# Design review of a minibinder against TsaE

The target was the tRNA threonylcarbamoyladenosine biosynthesis protein TsaE from Archangiaceae.

Target sequence: MSTPLLSRTVLSGSPEETHRLGLLLGRLLQPGDFVGLVGDLGAGKTHLVRGVAEGAGVSRSEVASPTFAIVYPYRGRVPLYHADLYRLSDYDELYATGFMDLVGSDGAVLVEWLDRIPEAAPREFLRVTLRYSGEESRELVAEAWGSRPTELLEAWLPADR

Starting binder sequence: MSEAEREEEWKERAVRRLMEELKRDPRLRGFSEEQIRHYLELSLENMPLRPRVPKFAGLSEDELLEKAYEYVVEALERRRR

Folding the sequences together gives this model.
């Protein structure tokens, strides 16, 4: 993967901050956006994903109710297609799920375990890596490839200067 | 009958129906029945949820099953290449 156009790092000191970061990102999502999650997020992943869905306008009852499939279409302010690639072996299996029909479509795509199948990502996308930075804190590294993902990242995590 | 039980029964019927056709499709020659079934089960995993996707909202059950069939064939043809 080439060098991203923009990279931002932010620290989250709590599950509540992680959820809030998700909420802010979800409010900014537009049709065609692709956000991939990478790294061992543990409980932080749950908070971030739930925040994103809530920010995108998905009802709290739908987010909390686990009717999870490999690809789950939420109804929100824009359609949100949540995918978890953990159970898949490769791109051919992903193709069989019909996932690729949703990329670049009428909604936003949020993908967990993108590092299982990096080929799932389009040319232009946002990648968020969650890392431990201390016992109670996490580091989120967000990397953008392409014009729209860069605009999304700038709006989500603006430069302090 | 619970919602989950109805979805499982539907999936089992869909697998039986589509496997008969997929096993005979010449484009899939060389793949085992187990491989074809695995890909079909992946394709059917979220078919009950597809009408929630706006571009698929008007599709009948038969049209959704046709999509699942196409996904399986295309995925396995990609693997052969």
């Amino acid at each position: 993967m080439s060098t991203p156009l923009l990279s931002r790092t932010v620290l989250s000191g709590s599950p509540e901050e992680t959820h809030r970061l998700g909420l802010l990102l979800g409010r900014l999502l537009q049709p065609g956006d692709f956000v991939g999650l990478v790294g061992d997020l543990g409980a932080g992943k749950t908070h971030l994903v739930r925040g994103v869905a809530e920010g995108a306008g998905v009802s709290r009852s739908e987010v909390a109710s686990p009717t999870f499939a490999i690809v789950y279409p939420y109804r929100g302010r824009v359609p949100l297609y949540h995918a978890d690639l953990y159970r898949l072996s490769d791109y051919d299996e992903l193709y069989a799920t019909g996932f690729m029909d949703l990329v670049g479509s009428d909604g936003a795509v949020l993908v967990e375990w993108l590092d299982r199948i990096p080929e799932a990502a389009p040319r232009e996308f946002l990648r968020v890596t969650l890392r431990y930075s201390g016992e109670e804190s996490r580091e989120l590294v967000a990397e953008a490839w392409g014009s729209r993902p860069t605009e999304l990242l700038e709006a989500w995590l603006p430069a302090d200067r | 009958m619970s919602e989950a039980e109805r979805e499982e029964e539907w999936k089992e019927r869909a697998v039986r129906r589509l496997m008969e056709e997929l096993k005979r499709d010449p484009r899939l020659r060389g793949f085992s029945e187990e491989q074809i079934r695995h890909y079909l089960e992946l394709s059917l995993e979220n078919m009950p949820l597809r009408p929630r996707v706006p571009k698929f909202a008007g599709l009948s059950e038969d049209e959704l099953l046709e999509k699942a069939y196409e996904y399986v064939v295309e995925a396995l043809e990609r693997r052969r290449r």

All structures and effects on binding are a prediction model's presumably reasonable guesses, and none was measured.

1. Our calculations indicated that Y71L favored complex formation relative to the starting design. In the binder's helix 3, Tyr71 had rested against target Ala96, Gly98 and Asp101 and hydrogen-bonded to the aspartate. Leucine kept Ala96 and Gly98 but traded Asp101 for target Tyr95, while binder Arg50 left target Thr97 and Gly98 for a salt bridge with Asp101. A compact hydrophobic side chain probably suited this largely nonpolar patch better. The mutant became the reference, the design on which further mutations were made and against which they were judged.

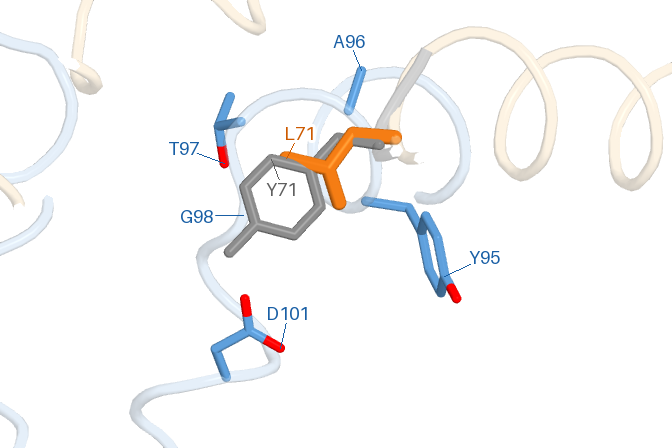
Y71L beside target Tyr95, Ala96, Gly98 and Asp101, with the old side chain gray, the new one orange and the target's residues blue. Each close-up shows one of several predicted models, with close polar atoms joined by dashes; only those that persist from model to model count as bonds in the text.

2. The L42A substitution greatly reduced predicted affinity. Leu42, in the binder's helix 2, had nestled against target Leu88 and Glu93; with alanine, the binder could not be placed reliably on the target. A methyl group was presumably too small to fill the space of a hydrophobic anchor.

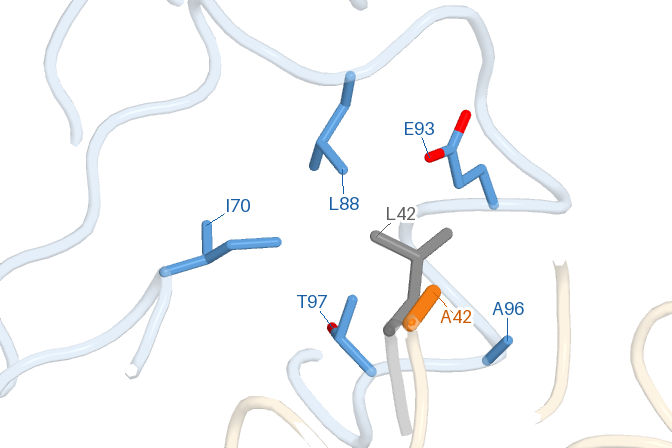
L42A with target Ile70, Leu88, Glu93, Ala96 and Thr97.

3. The R78K mutant lost affinity in the model. Arg78, in the binder's helix 3, had lain against target Tyr91 and Tyr95 and formed a salt bridge with Asp92. Lysine retained only Tyr95. Positive charge alone was apparently no substitute for arginine's longer reach and flat, hydrogen-bonding tip.

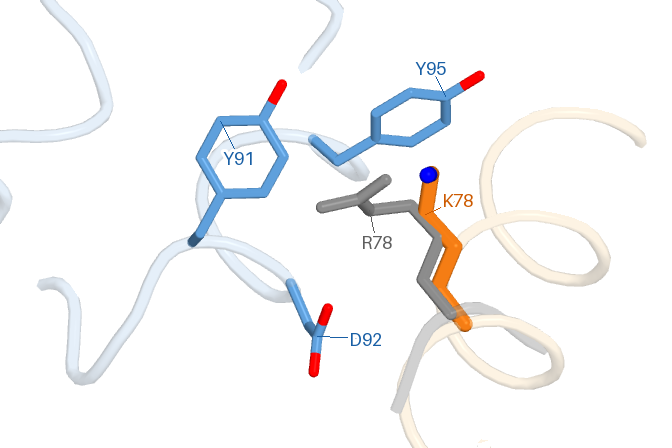
R78K with target Tyr91, Asp92 and Tyr95.

4. For R79H, the prediction was weaker binding than the reference. From the binder's helix 3, Arg79 had formed salt bridges with target Asp90 and Asp92. Histidine, shorter and mostly neutral, touched and hydrogen-bonded to Asp92 alone, suggesting that this acidic spot preferred a full positive charge. A hydrogen bond regained between binder Arg50 and the backbone of target Thr97 did not make up the difference.

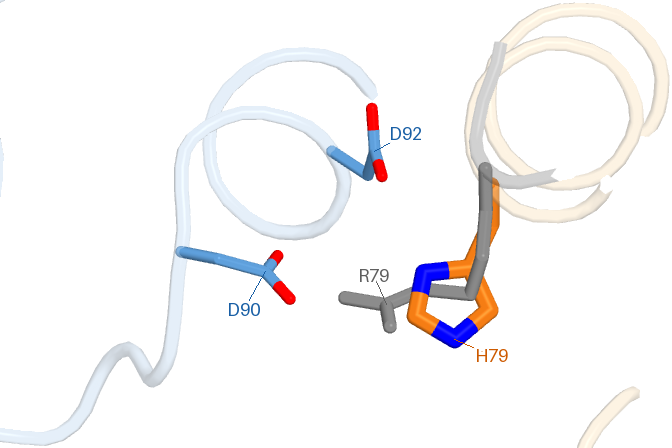
R79H near target Asp90 and Asp92.

5. Calculations indicated that L71R strongly disfavored complex formation. Arginine preserved leucine's contacts with target Tyr95, Ala96 and Gly98 and added a salt bridge to Asp101, and binder Arg50 again bonded to the backbone of target Thr97. However, binder Lys67 lost its own bridge to Asp101, and binder Leu49 and Arg52 lost their hold on target Tyr72. The new charge may have displaced an existing partner and unsettled helix 2. Like tyrosine, arginine reached Asp101 yet fared worse than leucine.

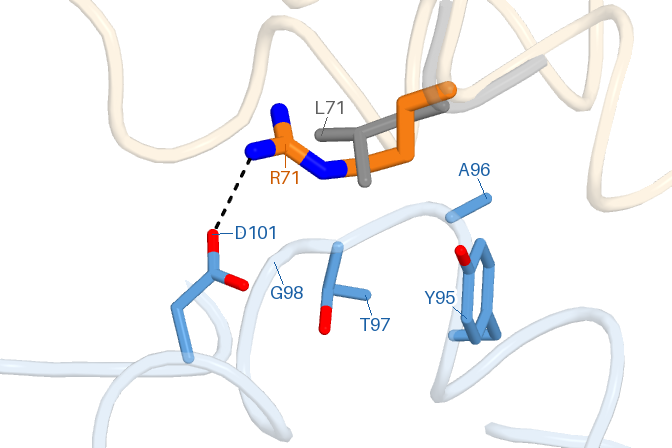
L71R beside target Tyr95, Ala96, Gly98 and Asp101.

6. The R52E substitution reduced computed affinity. At the end of the binder's helix 2, Arg52 had hydrogen-bonded to target Tyr72 and leaned on Pro73, whereas glutamate found no lasting partner. Binder Leu49 also let go of those residues and Arg50 lost its bridge to target Asp101, although binder Asn46 and Lys55 picked up contacts. Repulsion from nearby target Glu62 may have contributed.

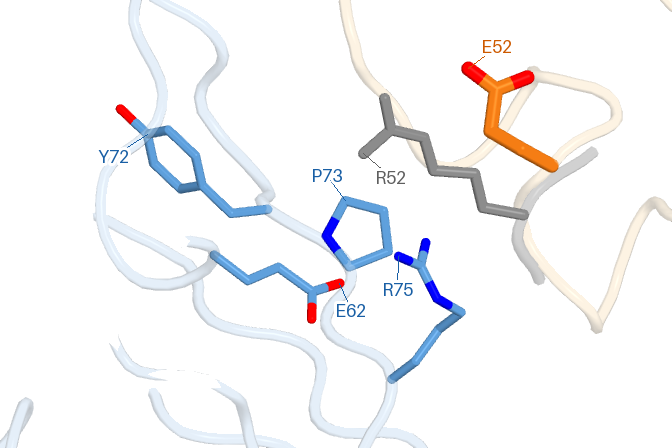
R52E among target Glu62, Tyr72, Pro73 and Arg75.

7. The R50M mutant gained predicted affinity. Arg50, in the binder's helix 2, had hydrogen-bonded to the backbone of target Gly98 and paired with Asp101. Methionine made no persistent contact with the target, so the contacts did not explain the gain. Possibly arginine's interactions had not repaid the cost of ordering it and stripping away its water. Y71L+R50M became the reference.

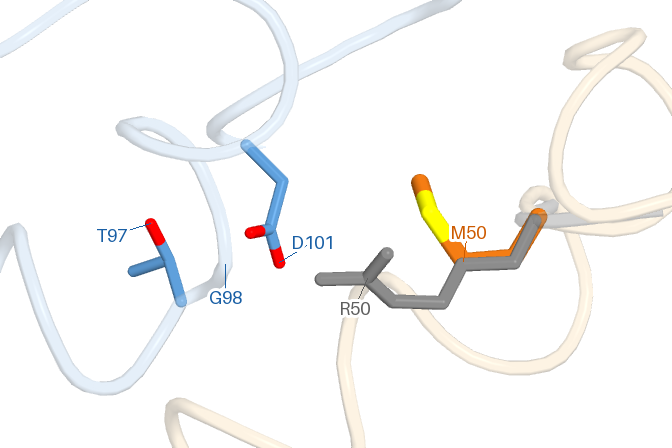
R50M near target Thr97, Gly98 and Asp101.

8. For Y39Q, modelled binding was far weaker than the reference. Tyr39, in the binder's helix 2, had stretched across target Asp92, Glu93 and Ala96, but glutamine reached only Glu93. The broad aromatic ring probably covered this target helix in a way that a narrow, flexible amide could not.

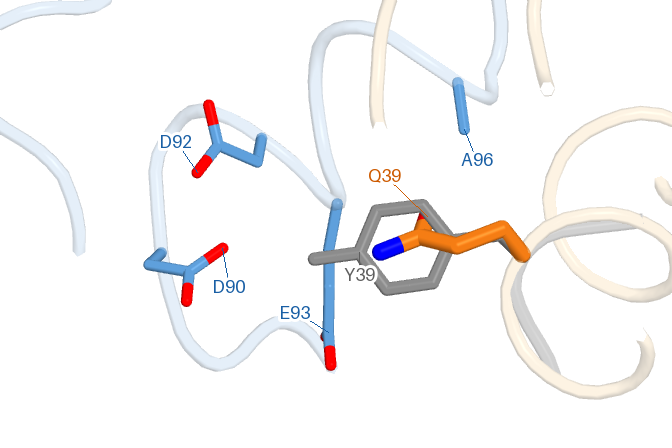
Y39Q with target Asp90, Asp92, Glu93 and Ala96.

9. Our calculations indicated that V53T disfavored complex formation. Val53, in the binder loop after helix 2, had sat among target Pro73, Tyr81 and Leu102; threonine kept only Tyr81. The two side chains have nearly the same shape, so the likely cost was placing a hydroxyl in a hydrophobic niche.

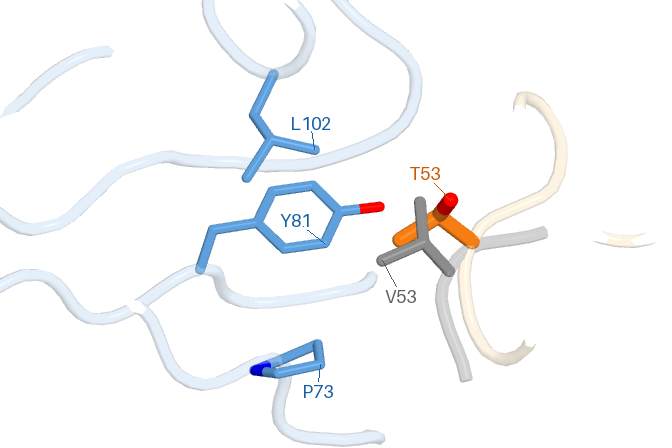
V53T among target Pro73, Tyr81 and Leu102.

10. The R78H substitution was roughly neutral for predicted affinity, and it was not carried forward. Histidine gave up arginine's contacts with target Tyr91 and Tyr95 and replaced the salt bridge to Asp92 with a hydrogen bond. Since lysine had kept Tyr95, missed Asp92 and fallen behind, a polar link to Asp92 seemed more important here than charge or contact with the rings.

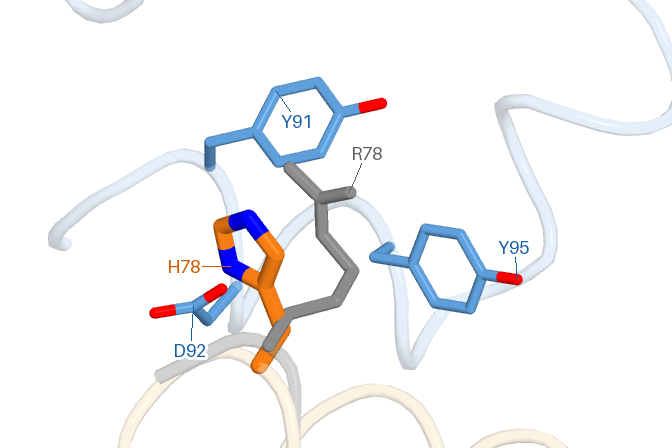
R78H beside target Tyr91, Asp92 and Tyr95.

11. The R78V mutant lost computed affinity. Short, nonpolar valine only grazed target Tyr91 and Asp92, and binder Ala75 slipped away from target Tyr95. Binder Tyr39 gained a hydrogen bond to Asp92 without rescuing the design. This fitted the idea that position 78 needed its own polar link to that aspartate.

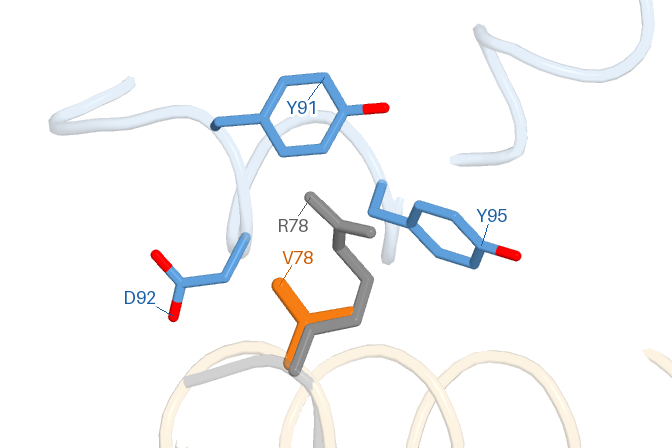
R78V near target Tyr91, Asp92 and Tyr95.

12. For F56R, the prediction was much weaker binding than the reference. Phe56, in the binder loop, had rested on target Asp101, and arginine made a salt bridge there instead. Binder Arg52 gained a backbone hydrogen bond to target Arg75 but parted from Glu62 and Pro73, while binder Asn46 lost its bond to the backbone of target Thr97. As with L71R, a new charge pair at Asp101 came with losses along helix 2 that probably outweighed it.

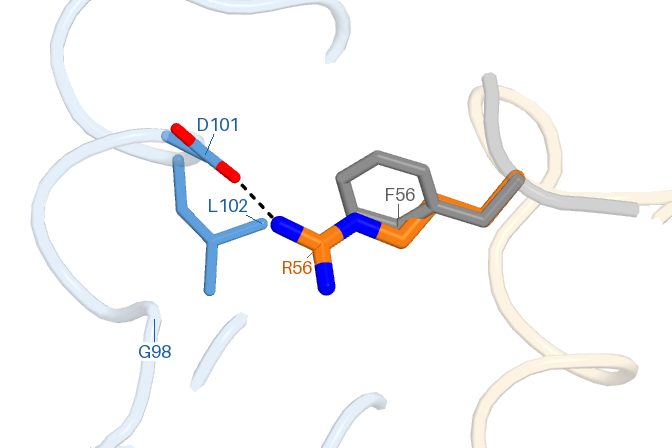
F56R with target Gly98, Asp101 and Leu102.

13. Calculations indicated that E74W disfavored complex formation. Glu74, in the binder's helix 3, had both touched and hydrogen-bonded to target Tyr95. Tryptophan stayed in contact but lost the bond. Added aromatic surface apparently could not replace a good acceptor for the tyrosine hydroxyl.

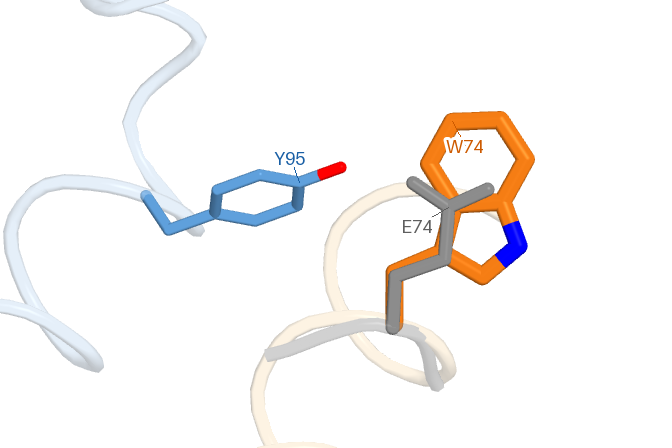
E74W beside target Tyr95.

14. The E45A substitution left modelled affinity about the same, and the reference stood. Glu45, in the binder's helix 2, had touched target Ile70 and formed a salt bridge with Arg87; alanine merely brushed Ala69 and Ile70. Binder Arg52, Val53 and Leu71 also lost contact with target Glu62, Leu102 and Tyr95, respectively. A new hydrogen bond from binder Asn46 to the backbone of target Ile70 may have compensated, or the Arg87 bridge may have been worth little.

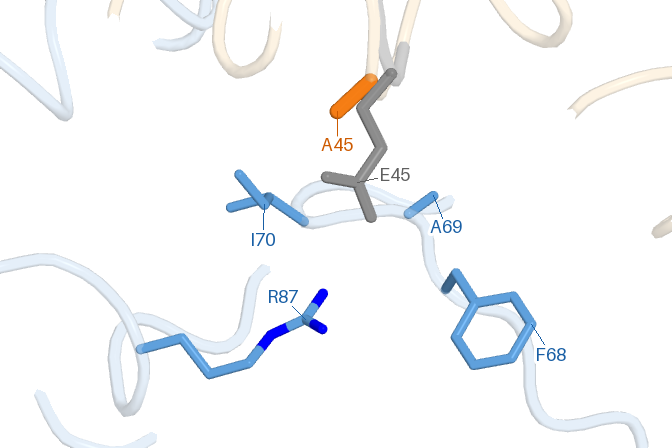
E45A with target Phe68, Ala69, Ile70 and Arg87.

15. The N46Q mutant gained predicted affinity. Asn46, in the binder's helix 2, had touched target Val71 and hydrogen-bonded to the backbone of Thr97. Glutamine lay against both and bonded to the backbone of Val71 instead, while binder Glu45 lost contact with target Ile70. The extra methylene plausibly let the amide reach the target's strand while filling the space beside Thr97. The mutation was kept.

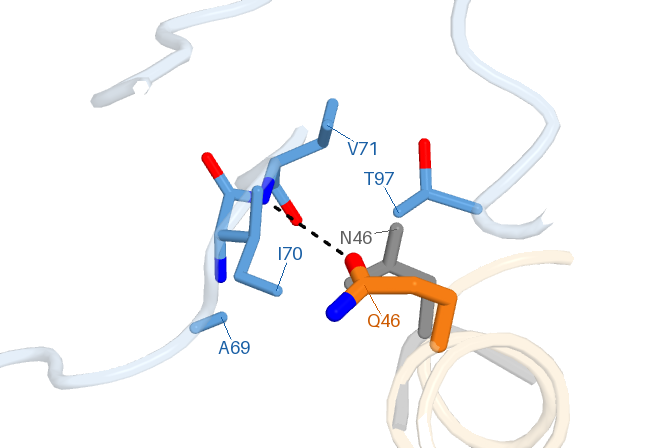
N46Q among target Ala69, Ile70, Val71 and Thr97.

The best design was Y71L+R50M+N46Q, which had a confidently modelled interface and was predicted to bind far better than the start.

Final binder sequence: MSEAEREEEWKERAVRRLMEELKRDPRLRGFSEEQIRHYLELSLEQMPLMPRVPKFAGLSEDELLEKAYELVVEALERRRR

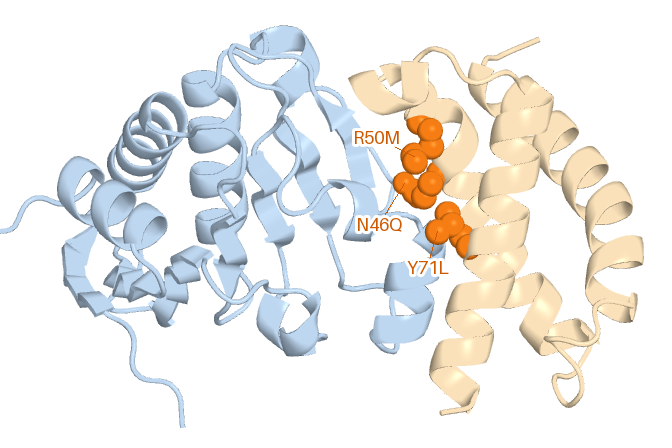
The whole final complex, with the target pale blue, the binder pale orange and the side chains of Y71L+R50M+N46Q as orange spheres.

Overall, the predictions favored a binder with well-fitted hydrophobic side chains: aromatic Tyr39 over target Asp92 and Glu93, Leu42 against target Leu88, Val53 among target Pro73, Tyr81 and Leu102, Phe56 at target Asp101, and compact Leu71 beside target Tyr95 and Ala96. Around these, they favored polar groups with enough reach: binder Gln46 to the backbone of target Val71, Arg52 to target Glu62 and Tyr72, Glu74 to target Tyr95, and Arg79 to target Asp90 and Asp92. Binder position 78 accepted arginine or histidine, both of which bonded to target Asp92; position 45 tolerated alanine, and position 50 did better with methionine than arginine.

The predictions argued against shrinking the binder's anchors at 39 and 42, adding polarity at 53, reversing the charge at 52, or giving up the hydrogen bond at 74 or the salt bridges at 79. They also went strongly against arginine at 56 or 71, where a salt bridge to target Asp101 came with contacts lost elsewhere.